# Mutating a minibinder against an Azospirillum ATPase

The target is an ATPase from Azospirillum, or possibly one domain of it: MGQKPQNSRSIIDNHLQPERRDRLIQEKEHDPYKSDLKAADPSVCSRCHAVYEDGRWHWGARPADATETVCQACQRIEERIPAGILTMSGAFVQAHRAEIMAQVRHQEKLETAEHPLNRIIDIHDTADGIDVTTTDLHLPRRIAEALDRHHQGEVTWKYAEGECFLRANWHAD

The starting minibinder is: SRRMLLQDIAYVQYLMEAMAITMERLLYEIAEKGERAEDERNRYEALKDYYHHLGEILANLLAQL

A model of the two together, with the target as the first chain:
Amino acid sequence: MGQKPQNSRSIIDNHLQPERRDRLIQEKEHDPYKSDLKAADPSVCSRCHAVYEDGRWHWGARPADATETVCQACQRIEERIPAGILTMSGAFVQAHRAEIMAQVRHQEKLETAEHPLNRIIDIHDTADGIDVTTTDLHLPRRIAEALDRHHQGEVTWKYAEGECFLRANWHAD
Amino acid sequence: SRRMLLQDIAYVQYLMEAMAITMERLLYEIAEKGERAEDERNRYEALKDYYHHLGEILANLLAQL
Repeated sequence: MGQKPQNSRSIIDNHLQPERRDRLIQEKEHDPYKSDLKAADPSVCSRCHAVYEDGRWHWGARPADATETVCQACQRIEERIPAGILTMSGAFVQAHRAEIMAQVRHQEKLETAEHPLNRIIDIHDTADGIDVTTTDLHLPRRIAEALDRHHQGEVTWKYAEGECFLRANWHAD
Repeated sequence: SRRMLLQDIAYVQYLMEAMAITMERLLYEIAEKGERAEDERNRYEALKDYYHHLGEILANLLAQL
């Protein structure tokens, strides 16, 4: 499907239909990284020190009564199993690697400050450009859209497996 | 398109390979810890279930070639 998602259109609204919600629920039941509802409140991640309180993860002081756990982001990092990937390709990508990497790290820093479990797992070179893997379903699109604002190319994305993972692409010549 | 289908196939294969590597590491930990490896066994079984789910997805993608 080469159709652009047009996030400002009804396509986003259609993703909230009951039929799709039921499939998402079943996909989440199979996903070994969807354990946020089972974390004790409060908890702290023994790896990254993110704090789970009031139904959300945040950066902050460790609560005195916090249970120690390992957050799903650190689990994915240790196991090298991504929830998202950004594939970057094209002549511009190959020619401006340092500038692109600076933007990638900048966007990760901004995203992680707001959402502690949204992080990069790995960045590696490919024959066509650069791949970035992430712990989450948002960061690949955030990076691609930021790069596209600075140098217009083509951004596409696809949520696979009922939003169990995200594949994003940025092609820039 | 066929190009996007091939990319989806490659990504699912990548995930399954990464999971297989982690499952192998867990098996070594289970062998080392024996009776104390309950958490590792539980994790291994969860990853095995997801691996099989990804295998079903891969089969469906391959059928579209």

All structures and outcomes here come from computation, and none is a measurement.

## Design 1: Tyr50→Ile + His53→Leu

On the binder's second helix, Tyr50 rests against target His30, Asp31 and Pro32, and His53 also meets His30. The pair is predicted to diminish binding, so the starting design remains the incumbent, the best so far. The variant cannot be placed reliably. Aliphatic side chains may fit this target loop less well than rings.

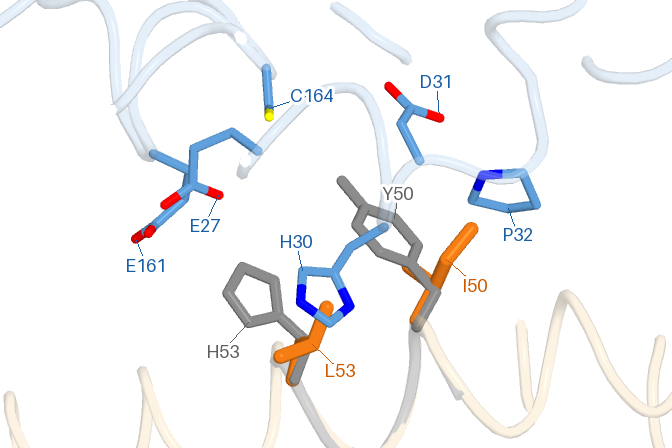
Tyr50→Ile + His53→Leu overlaid on the earlier pose near target His30, Asp31 and Pro32, with old side chains gray, new ones orange and target residues blue. Here and below, any dashes link polar atoms that lie close in one sampled model; the text follows the consensus of the predictions, so the two can differ.

## Design 2: Tyr11→Phe

Tyr11, on the binder's first helix, lies against target Ile85 and Phe165. Predicted affinity increases greatly, and this design becomes the incumbent. The binder shifts, and Phe11 reaches target Pro82 and Arg167 as well, while binder Arg25 gains a salt bridge to target Glu79. Burying a hydroxyl without a partner is costly, so removing it probably lets the ring settle into this largely nonpolar patch.

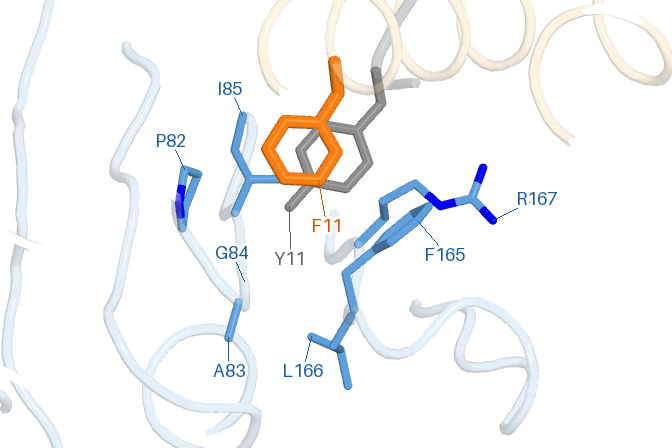
Tyr11→Phe among target Pro82, Ile85, Phe165 and Arg167.

## Design 3: Ala18→Glu

Ala18, on the first helix, only grazes target Glu79, Arg80 and Ile81. The mutation comes out behind in the prediction. Glu18 forms a salt bridge with target Arg80, but binder Arg25 loses its bridge to Glu79 and binder Arg43 leaves target Tyr33. The new charge pair apparently fails to repay the disturbance.

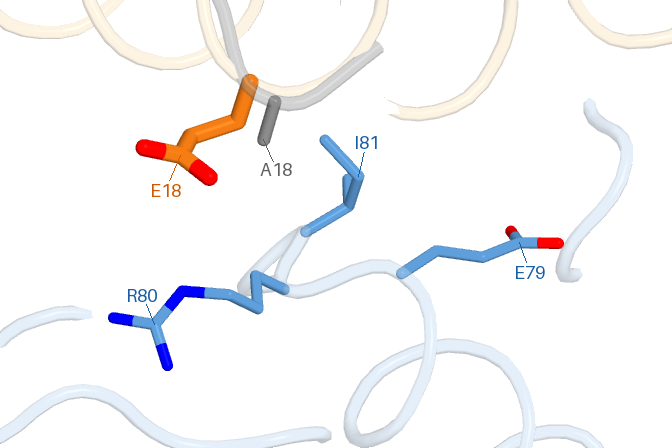
Ala18→Glu beside target Glu79, Arg80 and Ile81.

## Design 4: Asp8→Thr + Asp49→Asn

Binder Asp8 forms salt bridges with target Lys158 and Arg167, and binder Asp49 hydrogen-bonds to target His30. The calculation strongly disfavors this design and yields no dependable pose. Each mutation removes a negative charge from a polar contact, but their effects cannot be separated here.

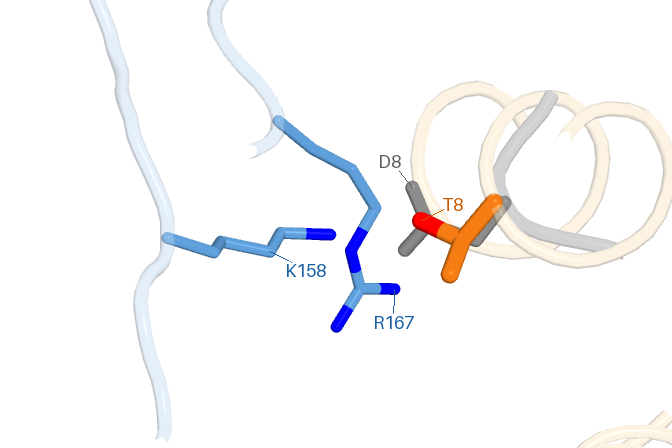
Asp8→Thr overlaid on the earlier pose near target Lys158 and Arg167.

## Design 5: Asp49→Lys + His53→Tyr

Both second-helix residues contact target His30, and His53 also hydrogen-bonds to the backbone of target Gly162. Predicted affinity decreases sharply. Lys49 finds no lasting partner, while Tyr53 turns to target Cys164 and the backbone of Glu161. These contacts seem a poor exchange for the hold on His30.

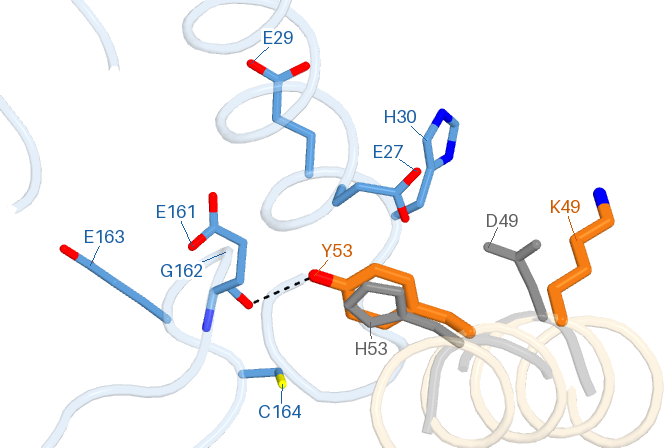
Asp49→Lys + His53→Tyr near target His30, Glu161, Gly162 and Cys164.

## Design 6: Gln7→Tyr + His53→Thr

Binder Gln7 touches target Thr87, while binder His53 spans target His30 and Gly162. This pair comes out far behind in the prediction. In a shifted pose, Tyr7 hydrogen-bonds to target Asp128 and leans on Arg167, but Thr53 merely brushes target Cys164. Threonine may be too short to link the loops, though Tyr7 could also contribute to the loss.

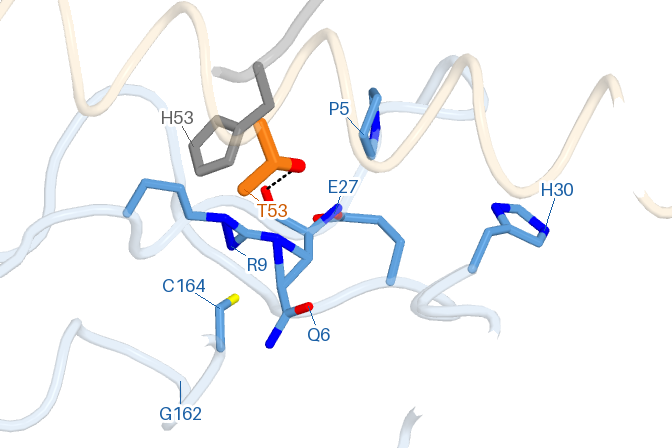
His53→Thr near target His30, Gly162 and Cys164.

## Design 7: Asp49→Asn + His53→Glu

Binder Asp49 and His53, both partners of target His30, become an amide and an acid. The change is predicted to diminish binding greatly. Asn49 has no stable contact, and Glu53 only skims target Glu161, where like charges may repel. As in designs 5 and 6, binder Tyr50 and Ile57 lose target Glu163, suggesting that the disruption spreads along the helix.

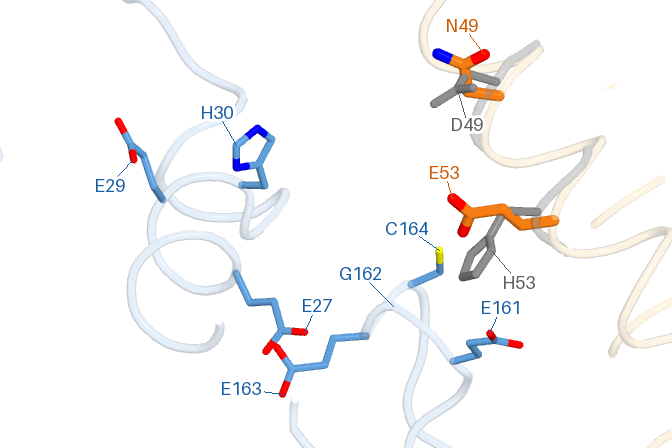
Asp49→Asn + His53→Glu near target His30, Glu161 and Glu163.

## Design 8: Arg3→Lys

Arg3, near the binder's amino terminus, has no persistent contact with the target. Lysine is disfavored by the calculation. It keeps the charge and likewise finds no partner. Far away, binder Arg43 trades target Tyr33 for Gln75, but nothing local explains the result.

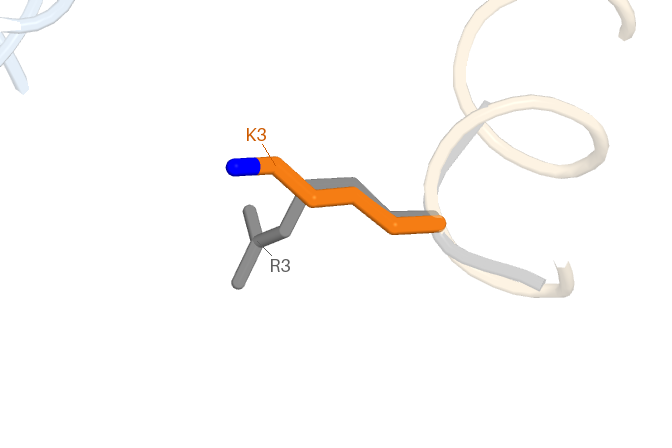
Arg3→Lys with the old binder overlaid on the new pose and no target residue close enough to draw.

## Design 9: Arg3→His + Asp39→Tyr

Neither Arg3 on the first helix nor Asp39 on the second engages the target consistently. Together the mutations are predicted to boost binding, and both join Phe11 in the incumbent. His3 stays free, while Tyr39 rests on target Val70. The larger ring plausibly extends the interface, although contacts also rearrange elsewhere and neither mutation is tested alone.

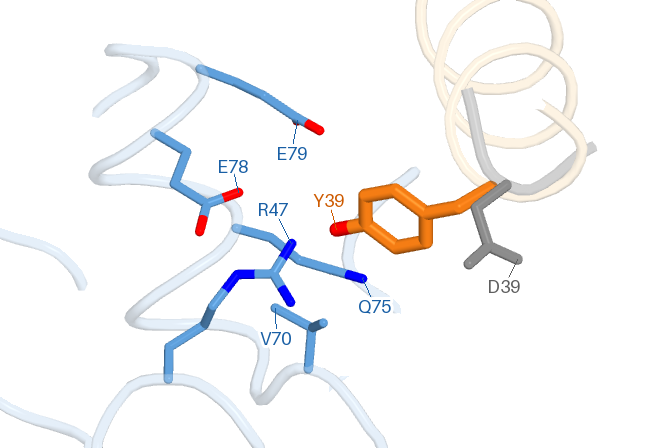
Asp39→Tyr near target Val70 and Gln75, with the old binder overlaid on the new pose.

## Design 10: Leu47→Phe

Leu47, on the second helix, sits against target Pro32. Predicted affinity is essentially unchanged, and the incumbent stays. Phe47 adds contacts with target Tyr33 and Ile81, but the pose moves, and binder Gln7 and Thr22 lose hydrogen bonds as others form. The gains and losses may cancel.

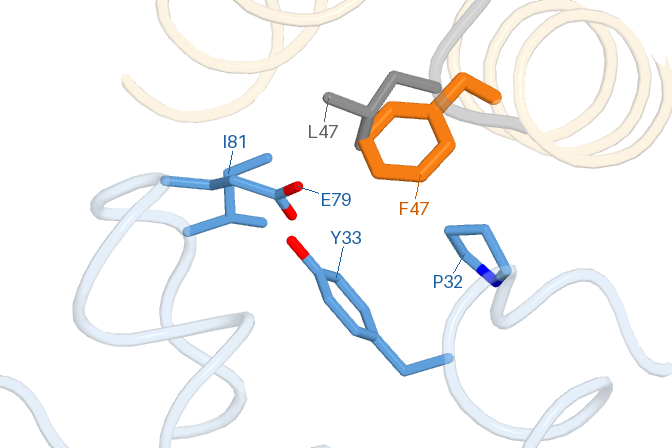
Leu47→Phe near target Pro32, Tyr33 and Ile81.

## Design 11: Arg25→Gln + Tyr39→Gln

Binder Arg25 hydrogen-bonds to the backbone of target Glu78, and binder Tyr39 touches target Val70. The design falls far behind in the prediction. Neither glutamine holds a contact, and the binder shifts, taking its Ala46 off target Pro32. This end of the interface probably loses its anchoring.

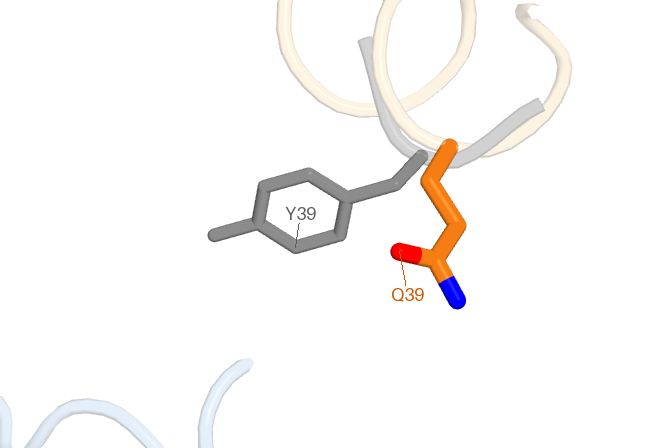
Tyr39→Gln with the old binder overlaid on the new pose and no target residue near enough to show.

## Design 12: Tyr39→Phe

This mutation removes only the hydroxyl from binder Tyr39, which lies on target Val70. Predicted affinity decreases steeply. Phe39 leaves Val70 and scarcely reaches target Gln75. The hydroxyl may position the ring in these fairly polar surroundings, which would explain why the same substitution has opposite effects at binder positions 11 and 39.

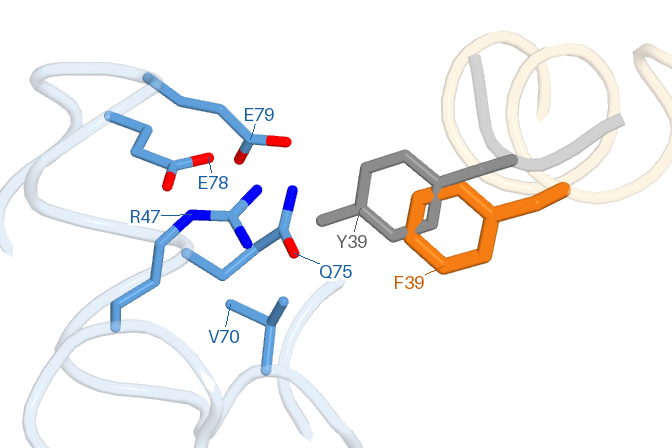
Tyr39→Phe near target Arg47, Val70, Gln75 and Glu78.

## Design 13: Ala18→Asp

Binder Ala18 sits just within reach of target Glu79, Arg80 and Ile81. Aspartate is strongly disfavored by the calculation. It forms a salt bridge to Arg80, but the pose changes and binder Gln7, Asp8 and Tyr14 each lose contacts. Both acids tried here make this bridge and still fall behind, suggesting that the site suits a small, uncharged residue.

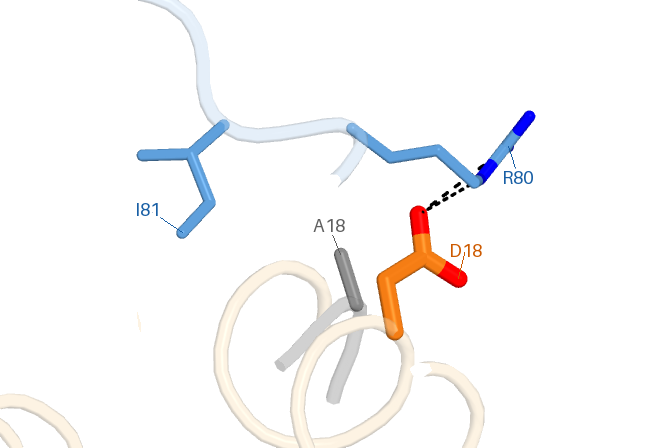
Ala18→Asp beside target Arg80 and Ile81.

## Design 14: Glu56→Asp

Glu56, late in the second helix, has no regular partner on the target. The prediction comes out about level, so the incumbent keeps glutamate. Asp56 is also unengaged, and although the pose shifts, the length of this acid seems to matter little.

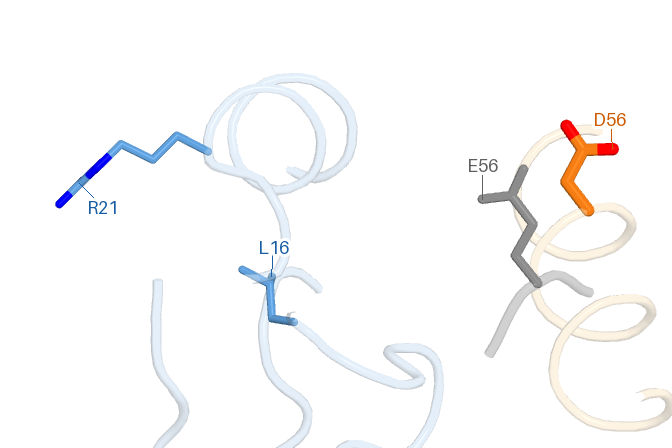
Glu56→Asp with target Leu16 and Arg21.

## Design 15: Tyr28→Arg + Leu47→Phe

Binder Tyr28 makes no sustained target contact, while binder Leu47 touches target Pro32. The pair comes out ahead in the prediction, and both mutations enter the incumbent. Phe47 again meets target Pro32, Tyr33 and Ile81, and Arg28 has no steady partner. Since Phe47 alone is neutral in design 10, Arg28 makes the difference, at least alongside Phe47. The contacts do not show why, though longer-range electrostatics could play a part.

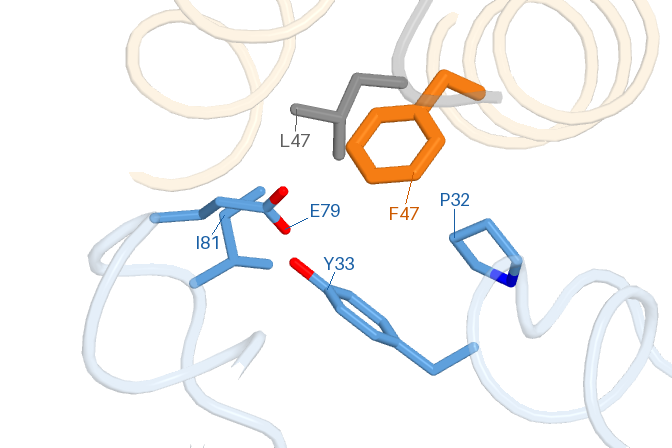
Leu47→Phe with target Pro32, Tyr33, Glu79 and Ile81.

## Design 16: Asn42→Asp + Arg43→Met

On the second helix, Asn42 has no fixed target partner, while Arg43 forms a salt bridge with target Glu79. The mutations are predicted to diminish binding severely. No trustworthy pose emerges, but removing a positive charge and adding a negative one near Glu79 is a plausible cause.

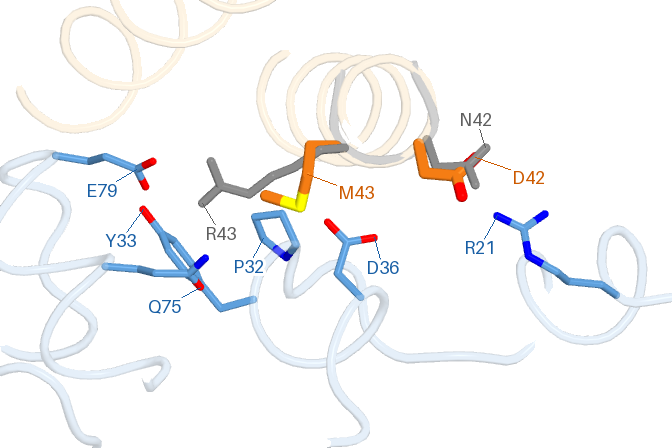
Asn42→Asp + Arg43→Met overlaid on the earlier pose near target Tyr33, Asp36, Gln75 and Glu79.

## Design 17: Met19→Thr

Met19, on the first helix, presses against target Ile81. Predicted affinity increases, and Thr19 is carried into the incumbent. Threonine makes only glancing contact with Ile81, and binder Tyr50 loses its contacts with target His30 and Glu163. These losses do not explain the gain. Perhaps a smaller residue eases crowding around Ile81, which binder Phe47 now also touches.

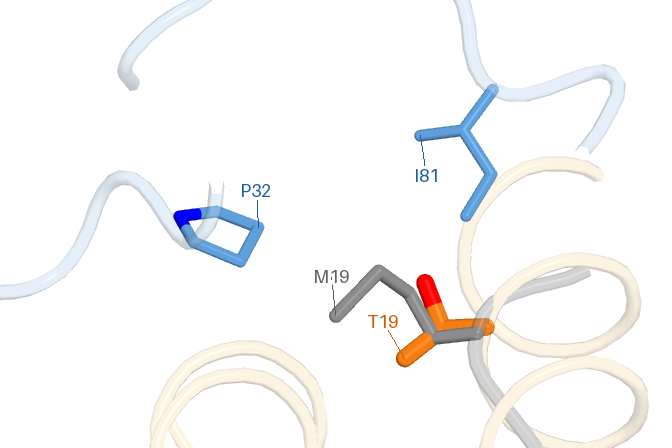
Met19→Thr near target Pro32 and Ile81.

## Design 18: Asp8→Gly

Asp8, on the first helix, pairs with the positive charges of target Lys158 and Arg167. Predicted binding holds about steady, and the incumbent retains aspartate. Gly8 gives up the salt bridges, but binder Met4 moves onto Arg167 and binder Gln7 hydrogen-bonds to target Thr87, possibly compensating. The loss in design 4 therefore may owe more to Asn49, or to threonine itself, than to these missing bridges.

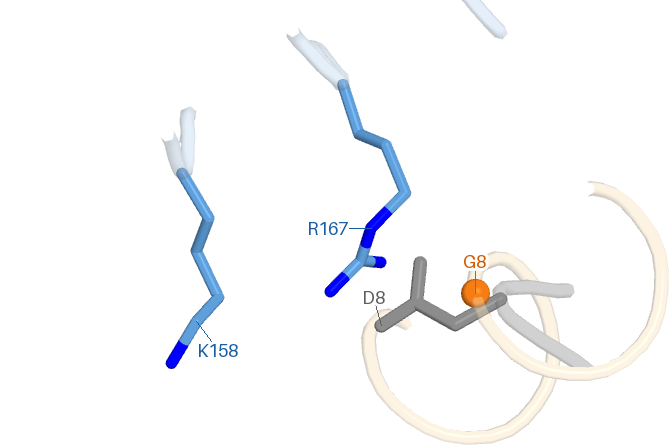
Asp8→Gly near target Lys158 and Arg167.

## The final incumbent

Design 17 is the best overall, far ahead of the start in the prediction. It carries Arg3→His + Tyr11→Phe + Met19→Thr + Tyr28→Arg + Asp39→Tyr + Leu47→Phe.

Its sequence is: SRHMLLQDIAFVQYLMEATAITMERLLREIAEKGERAEYERNRYEAFKDYYHHLGEILANLLAQL

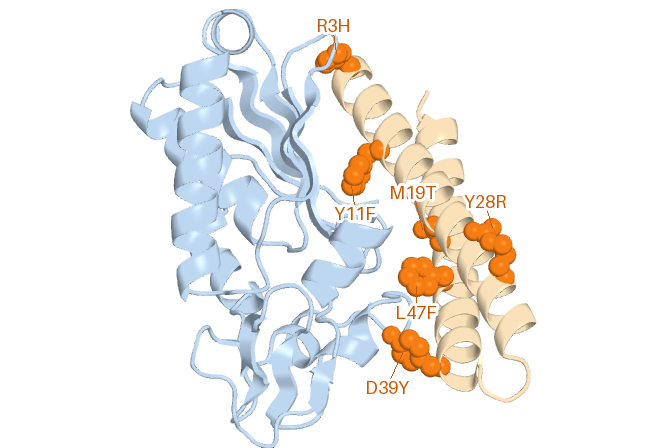
The whole final complex, with the target pale blue, the binder pale orange and side chains that differ from the start as orange spheres.

## What this target wants from a binder

On the first helix, the predictions favor a nonpolar ring at position 11, set against target Pro82, Ile85, Phe165 and Arg167 and flanked by binder Val12, Tyr14 and Leu15. They prefer alanine to an acid at 18, and threonine to methionine at 19.

Around target Glu79, they favor keeping the positive charges of binder Arg25 and Arg43, although each is changed only in a pair. Binder position 39 does best with tyrosine, which hydrogen-bonds to target Gln75 in the final model. Binder Phe47 is favored together with Arg28, and His3 together with Tyr39.

Facing the target loops around His30 and Gly162, the predictions favor retaining binder Asp49, Tyr50 and His53, an acid and two rings capable of hydrogen bonding. Every design that alters them falls behind, though always with more than one mutation.

The calculations argue against putting acids at binder position 18, removing the hydroxyl at 39 and stripping positive charge near target Glu79. They also caution against judging a mutation by its own contacts, since a new salt bridge can accompany lower predicted affinity and a lighter touch can accompany higher.